# Side-chain changes in a minibinder for a DUF1934 protein

The target is a DUF1934 domain-containing protein from Eubacteriales.

Target sequence: MKAVIEFENVDVETGEVMRSQATALASMTEQGMKLTYVEDVSGDGHKTRCTMIFSDNRLRVTRSGELNSDFVYEHGLTHHTKYATGYGSIPVTLQTKHFLHTAEGIDYEAAVLAEEFSLRLALQYTMEMGNELPMERKMKVHVHNLAD

Starting binder: DEDDEEDEDEDDEDGEDDEELTEVLLEVLKAWRKLYRALKPKDPDSPTYVPIMKRFIRRALKKYGLPPDDEVVDKLWRAVLLLFLLFFRHFPPQ

The predicted pose of the binder on its target:
Amino acid sequence: MKAVIEFENVDVETGEVMRSQATALASMTEQGMKLTYVEDVSGDGHKTRCTMIFSDNRLRVTRSGELNSDFVYEHGLTHHTKYATGYGSIPVTLQTKHFLHTAEGIDYEAAVLAEEFSLRLALQYTMEMGNELPMERKMKVHVHNLAD
Amino acid sequence: DEDDEEDEDEDDEDGEDDEELTEVLLEVLKAWRKLYRALKPKDPDSPTYVPIMKRFIRRALKKYGLPPDDEVVDKLWRAVLLLFLLFFRHFPPQ
Repeated sequence: MKAVIEFENVDVETGEVMRSQATALASMTEQGMKLTYVEDVSGDGHKTRCTMIFSDNRLRVTRSGELNSDFVYEHGLTHHTKYATGYGSIPVTLQTKHFLHTAEGIDYEAAVLAEEFSLRLALQYTMEMGNELPMERKMKVHVHNLAD
Repeated sequence: DEDDEEDEDEDDEDGEDDEELTEVLLEVLKAWRKLYRALKPKDPDSPTYVPIMKRFIRRALKKYGLPPDDEVVDKLWRAVLLLFLLFFRHFPPQ
């Protein structure tokens, strides 16, 4: 099923707001709602495959391509992971402070996705690369079926 | 890709270079983050800043005992740019 993902990120320190969107393929799995899409981060045709898995209390985001990552967001979780590049891996500490999920037309237990569905996720997290580059962000995600 | 995994005898040497390259990558990313926050350029991959950042990469490579060859500098800038775009500009959870 085709879906639209809308992102809004606010950098807590600077107040900078960044918005983006993508079209994804949505399906249900045992772990939750899976979204897959491809992004061209630099705009030069080098593709990164992104997978997001949503449940009522967890978001997992994996990337594969020139840069690889596997991030987990869950209320109160400190998650130790990394960015892997062709020129080394940067350790990342990800701490999720707030996680608020609301959904319509998504049944995680039955693994059923209605033809019309909506998911809203609001989370706040800190991320620290190499124990030296801290940041804090508020992120809102809105996922819905692509009309028609 | 299995062949890459079977090159384990060179992993120690590559791992040592990877560790130093990781330190260079972090130092350059910190410098670029400061520059971006101070100037807030419309386009973070603007060619206006590329020569400045490549000079910084050369200095960082020398600091960590690595040769500042143009090919290595260009590839490190690519990695910094991708991390910057993901970390600072395109951070939906990417």

All structures and binding effects here are computational predictions, not experimental measurements.

## Round 1: L29I

Binder L29, in helix 2, rests against target M129 and L133. Would L29I be a predicted gain or loss for binding?

Result: Neither one. Isoleucine keeps M129 and loses L133, while binder R89 picks up target M18. Either hydrophobic shape seems adequate. The starting design remains the current lead.

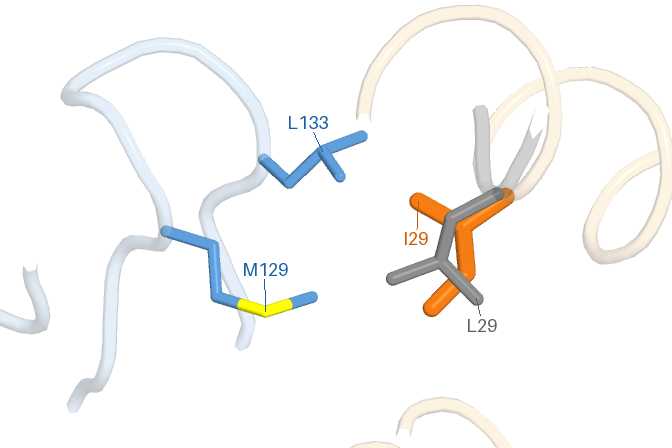
L29I beside target M129 and L133, with the old side chain gray, the new one orange and target residues blue. Only one of the repeated predictions is pictured each time, with dashes for its possible hydrogen bonds; the description keeps to bonds found in a majority of the models.

## Round 2: L26V/D45N/L86T/F88I

Binder L26 touches target I90 and G130, and loop residue D45 has no steady partner. In helix 4, L86 meets target V41, R63 and L67, and F88 makes a backbone hydrogen bond to target R137. What verdict describes the predicted effect on binding?

Result: None. V26 loses target I90, T86 loses target V41, and N45 stays free. I88 keeps the backbone bond, which needs no particular side chain. The set is not kept.

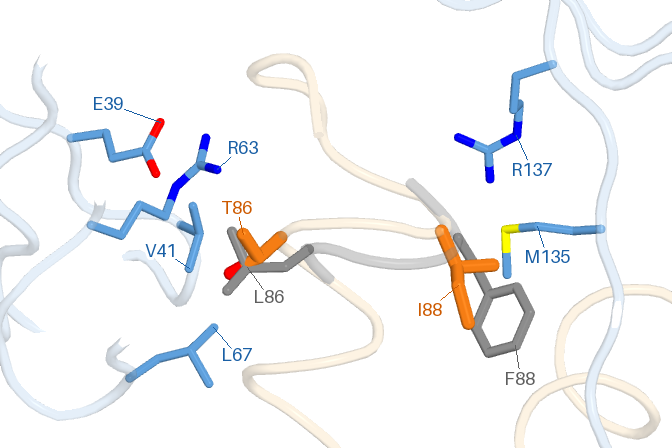
L86T/F88I with target V41, R63, L67 and R137.

## Round 3: L82A/L86Q/F88A/F91A

Binder L82 lies against target E66, L86 and F88 sit as before, and loop residue F91 grazes target N9 and R137. Is the expected effect on affinity enhancing, neutral or detrimental?

Result: Detrimental. No reliable bound arrangement emerges, so the new contacts are unknown. Removing four large hydrophobic side chains plausibly leaves too little to bury, and the set is dropped.

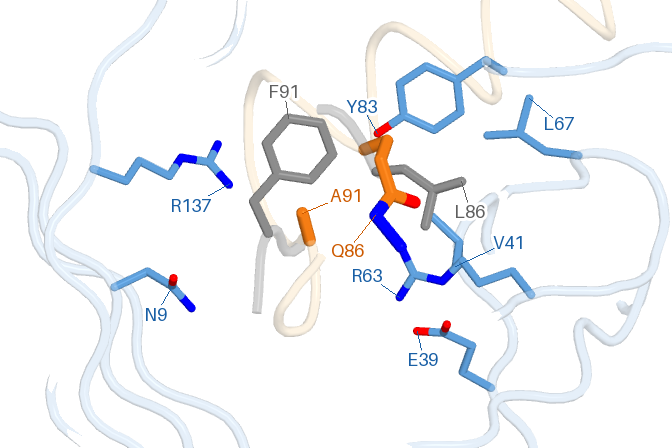
L86Q/F91A with target N9, V41, R63, L67 and R137.

## Round 4: Q94D

The binder's last residue, Q94, leans on target R63. Would Q94D be a gain or a loss in modelled binding?

Result: Neither one. Aspartate could pair with arginine but finds no lasting partner, and binder F88 loses its bond to target R137. The chain end may be too mobile to matter. The current lead stands.

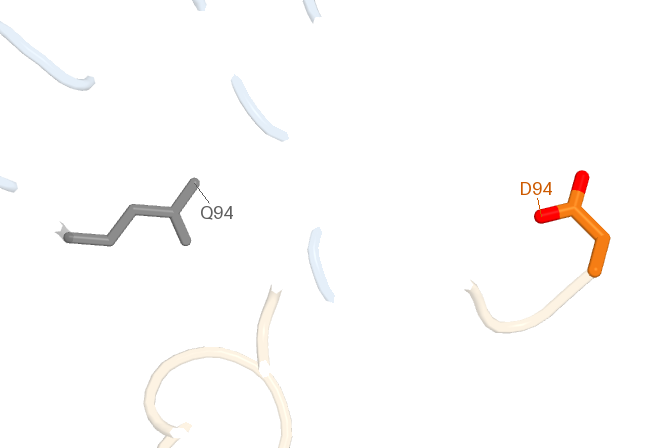
Q94D, with the old binder overlaid on the new pose and no target residue near enough to draw.

## Round 5: R37A

Binder R37, in helix 2, only brushes target E13 and T14. What is the computed consequence of R37A for binding?

Result: None. Alanine makes no steady contact, and binder H90 gains target M18. The arginine apparently contributes little in this pose, but the change is not adopted.

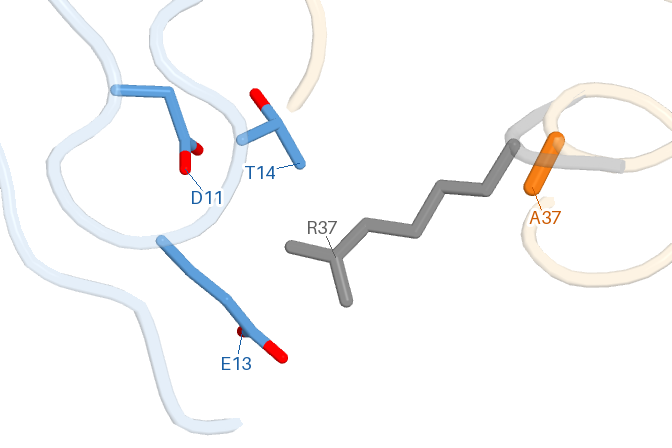
R37A near target D11, E13 and T14.

## Round 6: T22V/K30A/R78K/L86I

Binder T22 touches target I90 and hydrogen-bonds to the backbone of target S89. Binder K30 lies along target L133 and forms a salt bridge with E132. Binder R78 bonds to target S42, H46, D44 and E66, and L86 meets target V41, R63 and L67. Is the predicted effect enhancing, neutral or detrimental?

Result: Neutral. V22 sits against target G88 and I90, A30 loses the salt bridge, K78 retains target H46 and E66, and I86 keeps only target R63. The lost contacts may be dispensable or offset by the valine. The current lead is unchanged.

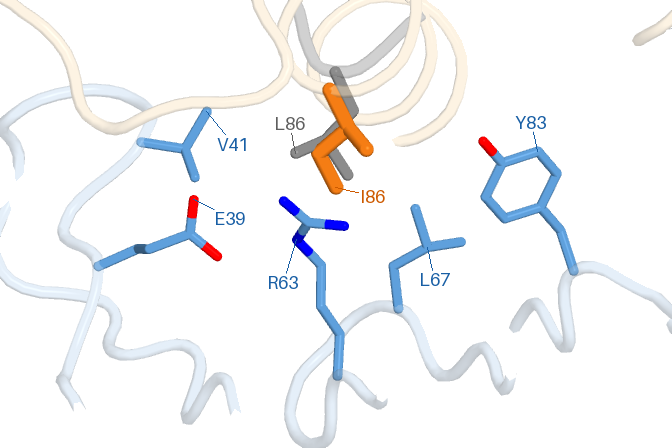
L86I with target V41, R63 and L67.

## Round 7: L25M

Binder L25, in helix 2, touches target I90. Would L25M be expected to bring a gain or a loss in binding?

Result: A large gain. Methionine reaches both target Y87 and I90. Binder D18 also gains target Y87, and binder L83 gains target T85 and I90, although T22 loses its hydrogen bond and L29 loses target L133. The longer, flexible side chain probably fits this target loop better and helps both helices settle against it. This design becomes the current lead.

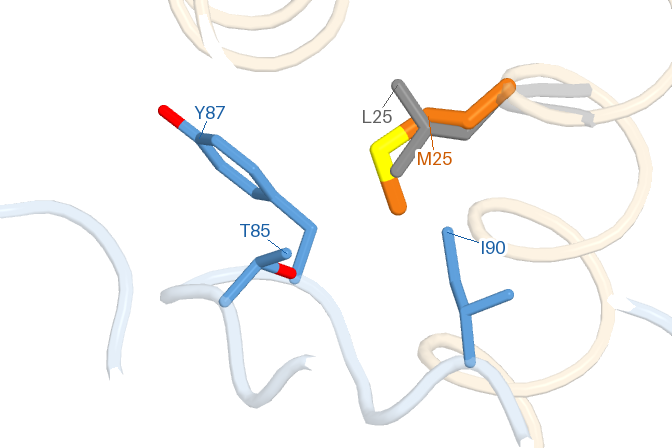
L25M with target T85, Y87 and I90.

## Round 8: E6D

Binder E6, in the acidic opening loop, has no regular target contact. Which word sums up the predicted binding consequence of E6D?

Result: None. D6 is equally detached, so shortening it while keeping the charge probably matters little. E6 stays.

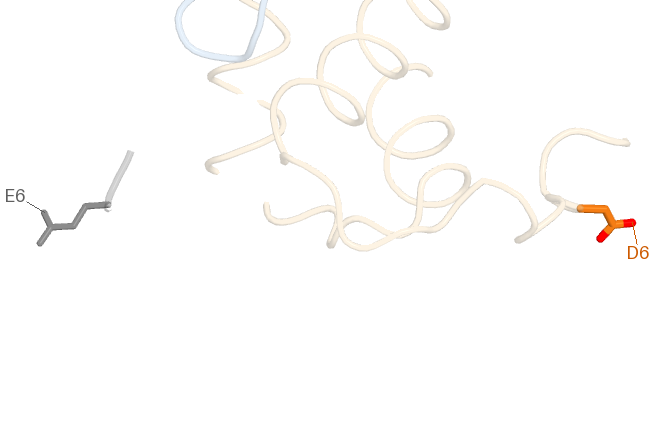
E6D, with the old binder overlaid on the new pose and no target residue within drawing range.

## Round 9: F88L/R89L/F91L/P92A

In the current lead, F88 rests on target L133 besides bonding to R137. Binder R89, F91 and P92 skim target M18, with R89 also near target R137 and F91 near target N9. Is the modelled effect on affinity enhancing, neutral or detrimental?

Result: Detrimental. L88 keeps the backbone bond but loses L133, L91 has no steady contact, and L89 and A92 touch the target only lightly. Losing two aromatic rings may contribute, though no change is isolated. The set is discarded.

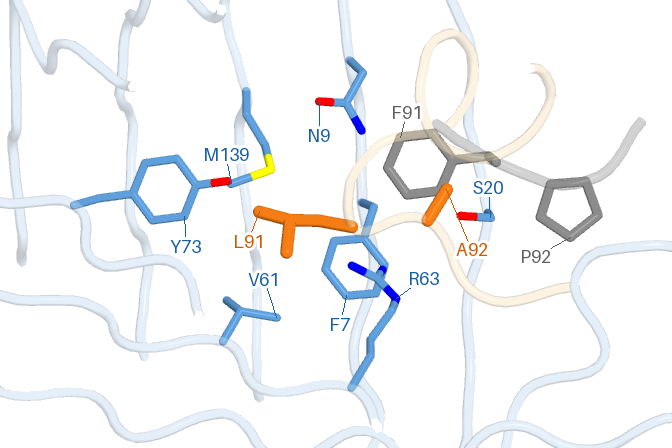
F91L/P92A near target F7, N9, S20 and R63, with the old binder overlaid on the new pose.

## Round 10: F88M

Now only F88 changes, at the end of helix 4 beside target L133 and R137. Would F88M be a computed gain or loss for binding?

Result: A loss. Methionine keeps the backbone bond but misses L133, and neighboring F87 loses target E128. The ring likely supplies packing that methionine cannot. Isoleucine was tolerated in round 2, but with other changes and in a design where F88 lacked the L133 contact. F88 stays.

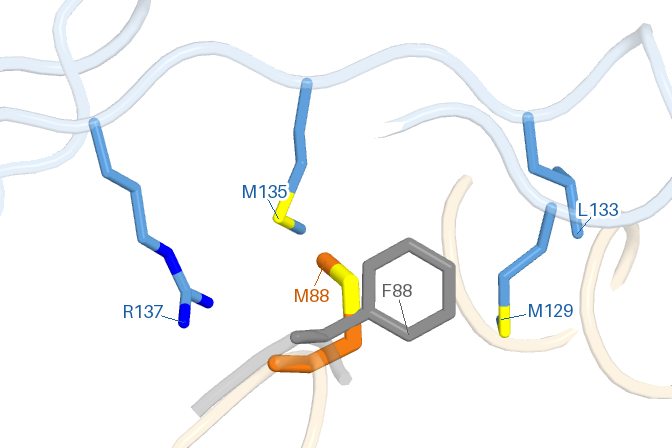
F88M with target M129, L133, M135 and R137.

## Round 11: R33L

Binder R33, in helix 2, hydrogen-bonds to the backbone of target P134. What verdict describes the expected binding consequence of R33L?

Result: Decline. Leucine lies against target L133 but cannot make that bond, and binder D18 and T22 lose target Y87 and I90, respectively. The arginine may hold the helix in position, and it is retained.

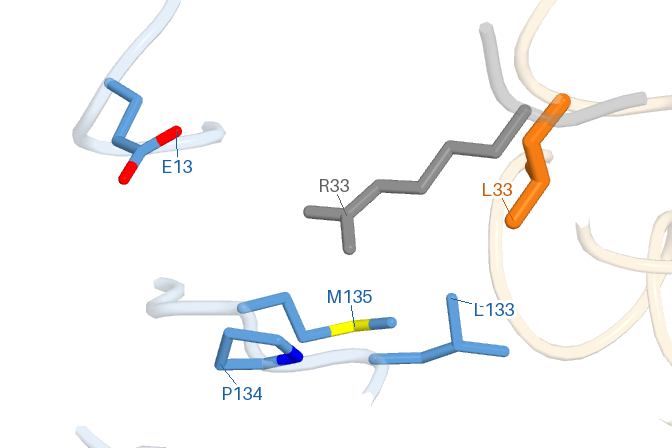
R33L with target L133, P134 and M135.

## Round 12: D18Y/M25L/D45N/K75W

Binder D18, M25 and K75 all touch target Y87. D18 also meets target G88, M25 meets target I90, and D45 grazes target S42. Is the predicted effect on affinity enhancing, neutral or detrimental?

Result: Strongly detrimental. W75 touches target Y87, but Y18, L25 and binder L76 all lose it, and N45 is free. Undoing round 7 is a likely contributor, and the two bulky rings may add to the damage. The current lead holds.

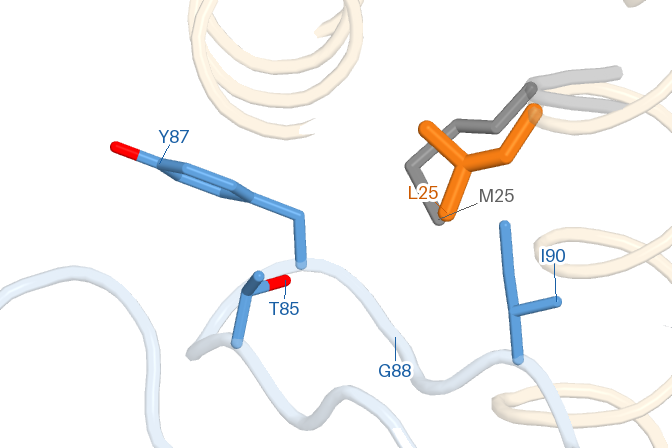
M25L with target T85, Y87, G88 and I90.

## Round 13: D18E/K30E/L76F/A79T

Binder D18, L76 and A79 surround target Y87, while K30 pairs with target E132. Would this set be a modelled gain or loss for binding?

Result: A large loss. E30 puts a negative charge beside E132, and E18 only skims target G88 and S89. F76 keeps target Y87, while T79 shifts to target T85. Since alanine at 30 was tolerated in round 6, repulsion is a likelier culprit than the missing salt bridge, though the other changes may share the cost. None is kept.

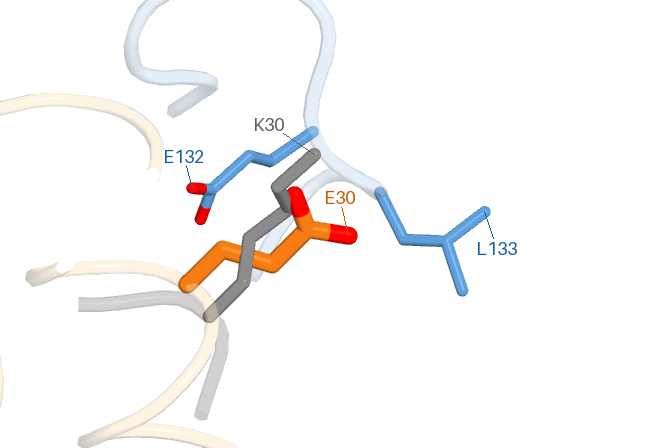
K30E with target E132 and L133.

## Round 14: L21Y/T22V/K75D/L83V

Binder L21 and K75 lie against target Y87, and T22 against target I90. In helix 4, binder L83 touches target L67, Y83, T85 and I90. What is the computed consequence for binding?

Result: Improvement. Y21 stays against target Y87, and D75 adds a hydrogen bond to it. V22 meets target G88 and I90, and V83 trades target T85 for M129. A polar partner for the tyrosine and a closer hydrophobic fit could both help, but their shares cannot be separated. All four changes enter the current lead.

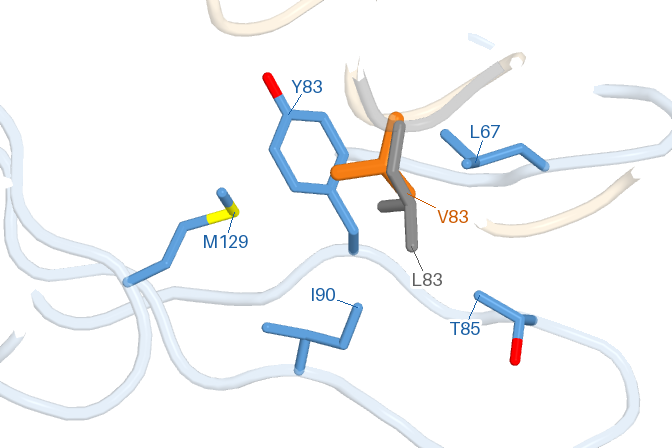
L83V with target L67, Y83, T85, I90 and M129.

## Round 15: K30R/L76E/R78I/A79I

Binder K30 pairs with target E132, and L76 and A79 touch target Y87 and T85, respectively. Binder R78 hydrogen-bonds to target S42 and forms salt bridges with D44 and E66. Is the expected effect enhancing, neutral or detrimental?

Result: Strongly detrimental. The binder has no trustworthy pose, so any explanation is tentative. I78 cannot pair with the acids, E76 brings charge to a hydrophobic contact, and I79 may crowd the interface. The set is dropped.

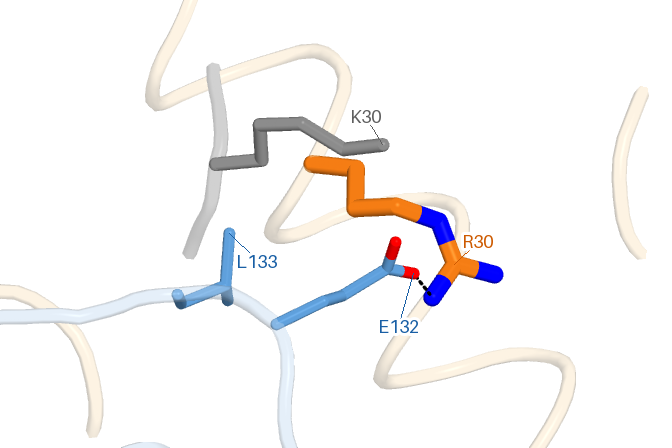
K30R with target E132 and L133.

## Round 16: V72W/L81Y/F91T/P93H

In helix 4, binder V72 and L81 brush target Y87 and S42, respectively. In the binder's tail, F91 rests on target S20, and P93 on target E39 and V41. Would these changes be a predicted gain or loss?

Result: A loss. W72 and Y81 make fuller contact with target Y87 and S42, but T91 and H93 only graze the target. Looser tail packing may outweigh the added contacts. The current lead is kept.

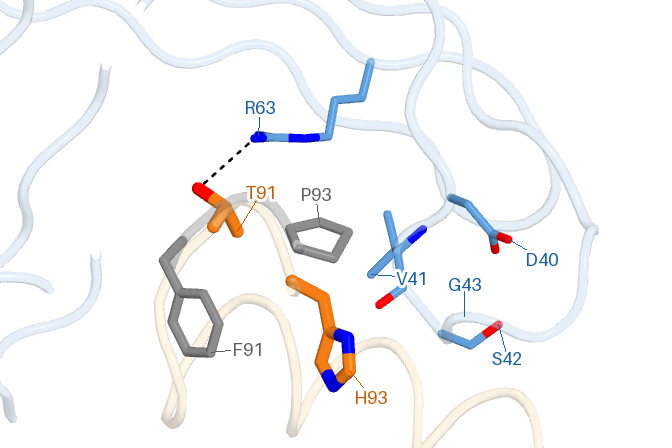
P93H/F91T near target D40, V41, S42, G43 and R63, with the old binder overlaid on the new pose.

## What this target wants

The best design comes from round 14 and carries L21Y/T22V/L25M/K75D/L83V. It is predicted to bind far better than the start, with a confidently modelled interface.

Final binder: DEDDEEDEDEDDEDGEDDEEYVEVMLEVLKAWRKLYRALKPKDPDSPTYVPIMKRFIRRALKKYGLPPDDEVVDDLWRAVLLVFLLFFRHFPPQ

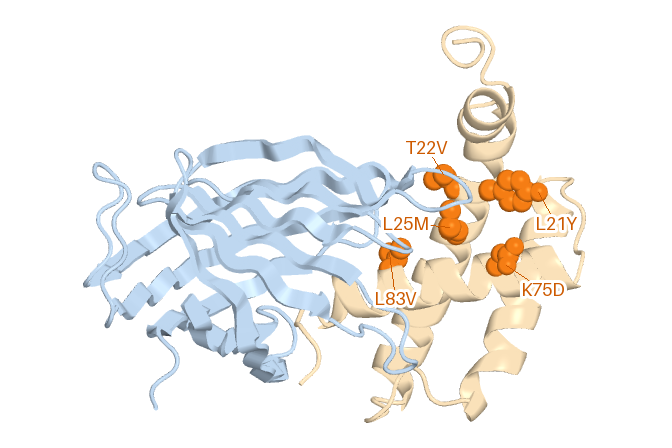
The final complex, with the target pale blue, the binder pale orange and side chains that differ from the start as orange spheres.

The predictions favor a close fit around the target loop from T85 to I90. Methionine at binder position 25, spanning target Y87 and I90, has the clearest support. Binder Y21, V22, D75 and V83 help as a group, with L76 and a small A79 alongside.

Hydrophobic binder residues L26, L29, V83, F87 and F88 gather around target M129, while L82, L85 and L86 cover target V41. Positions 29 and 86 tolerate some variation, whereas phenylalanine is preferred at 88 once it reaches target L133. At the polar edges, the models favor R33 for the backbone of target P134, and are consistent with a positive residue at binder position 78 facing target D44 and E66.

Replacing R33 with leucine or F88 with methionine weakens predicted binding. On evidence from combined changes only, the predictions also argue against an acid facing target E132, a return to leucine at 25, and stripping the packing side chains from the end of helix 4 and the tail.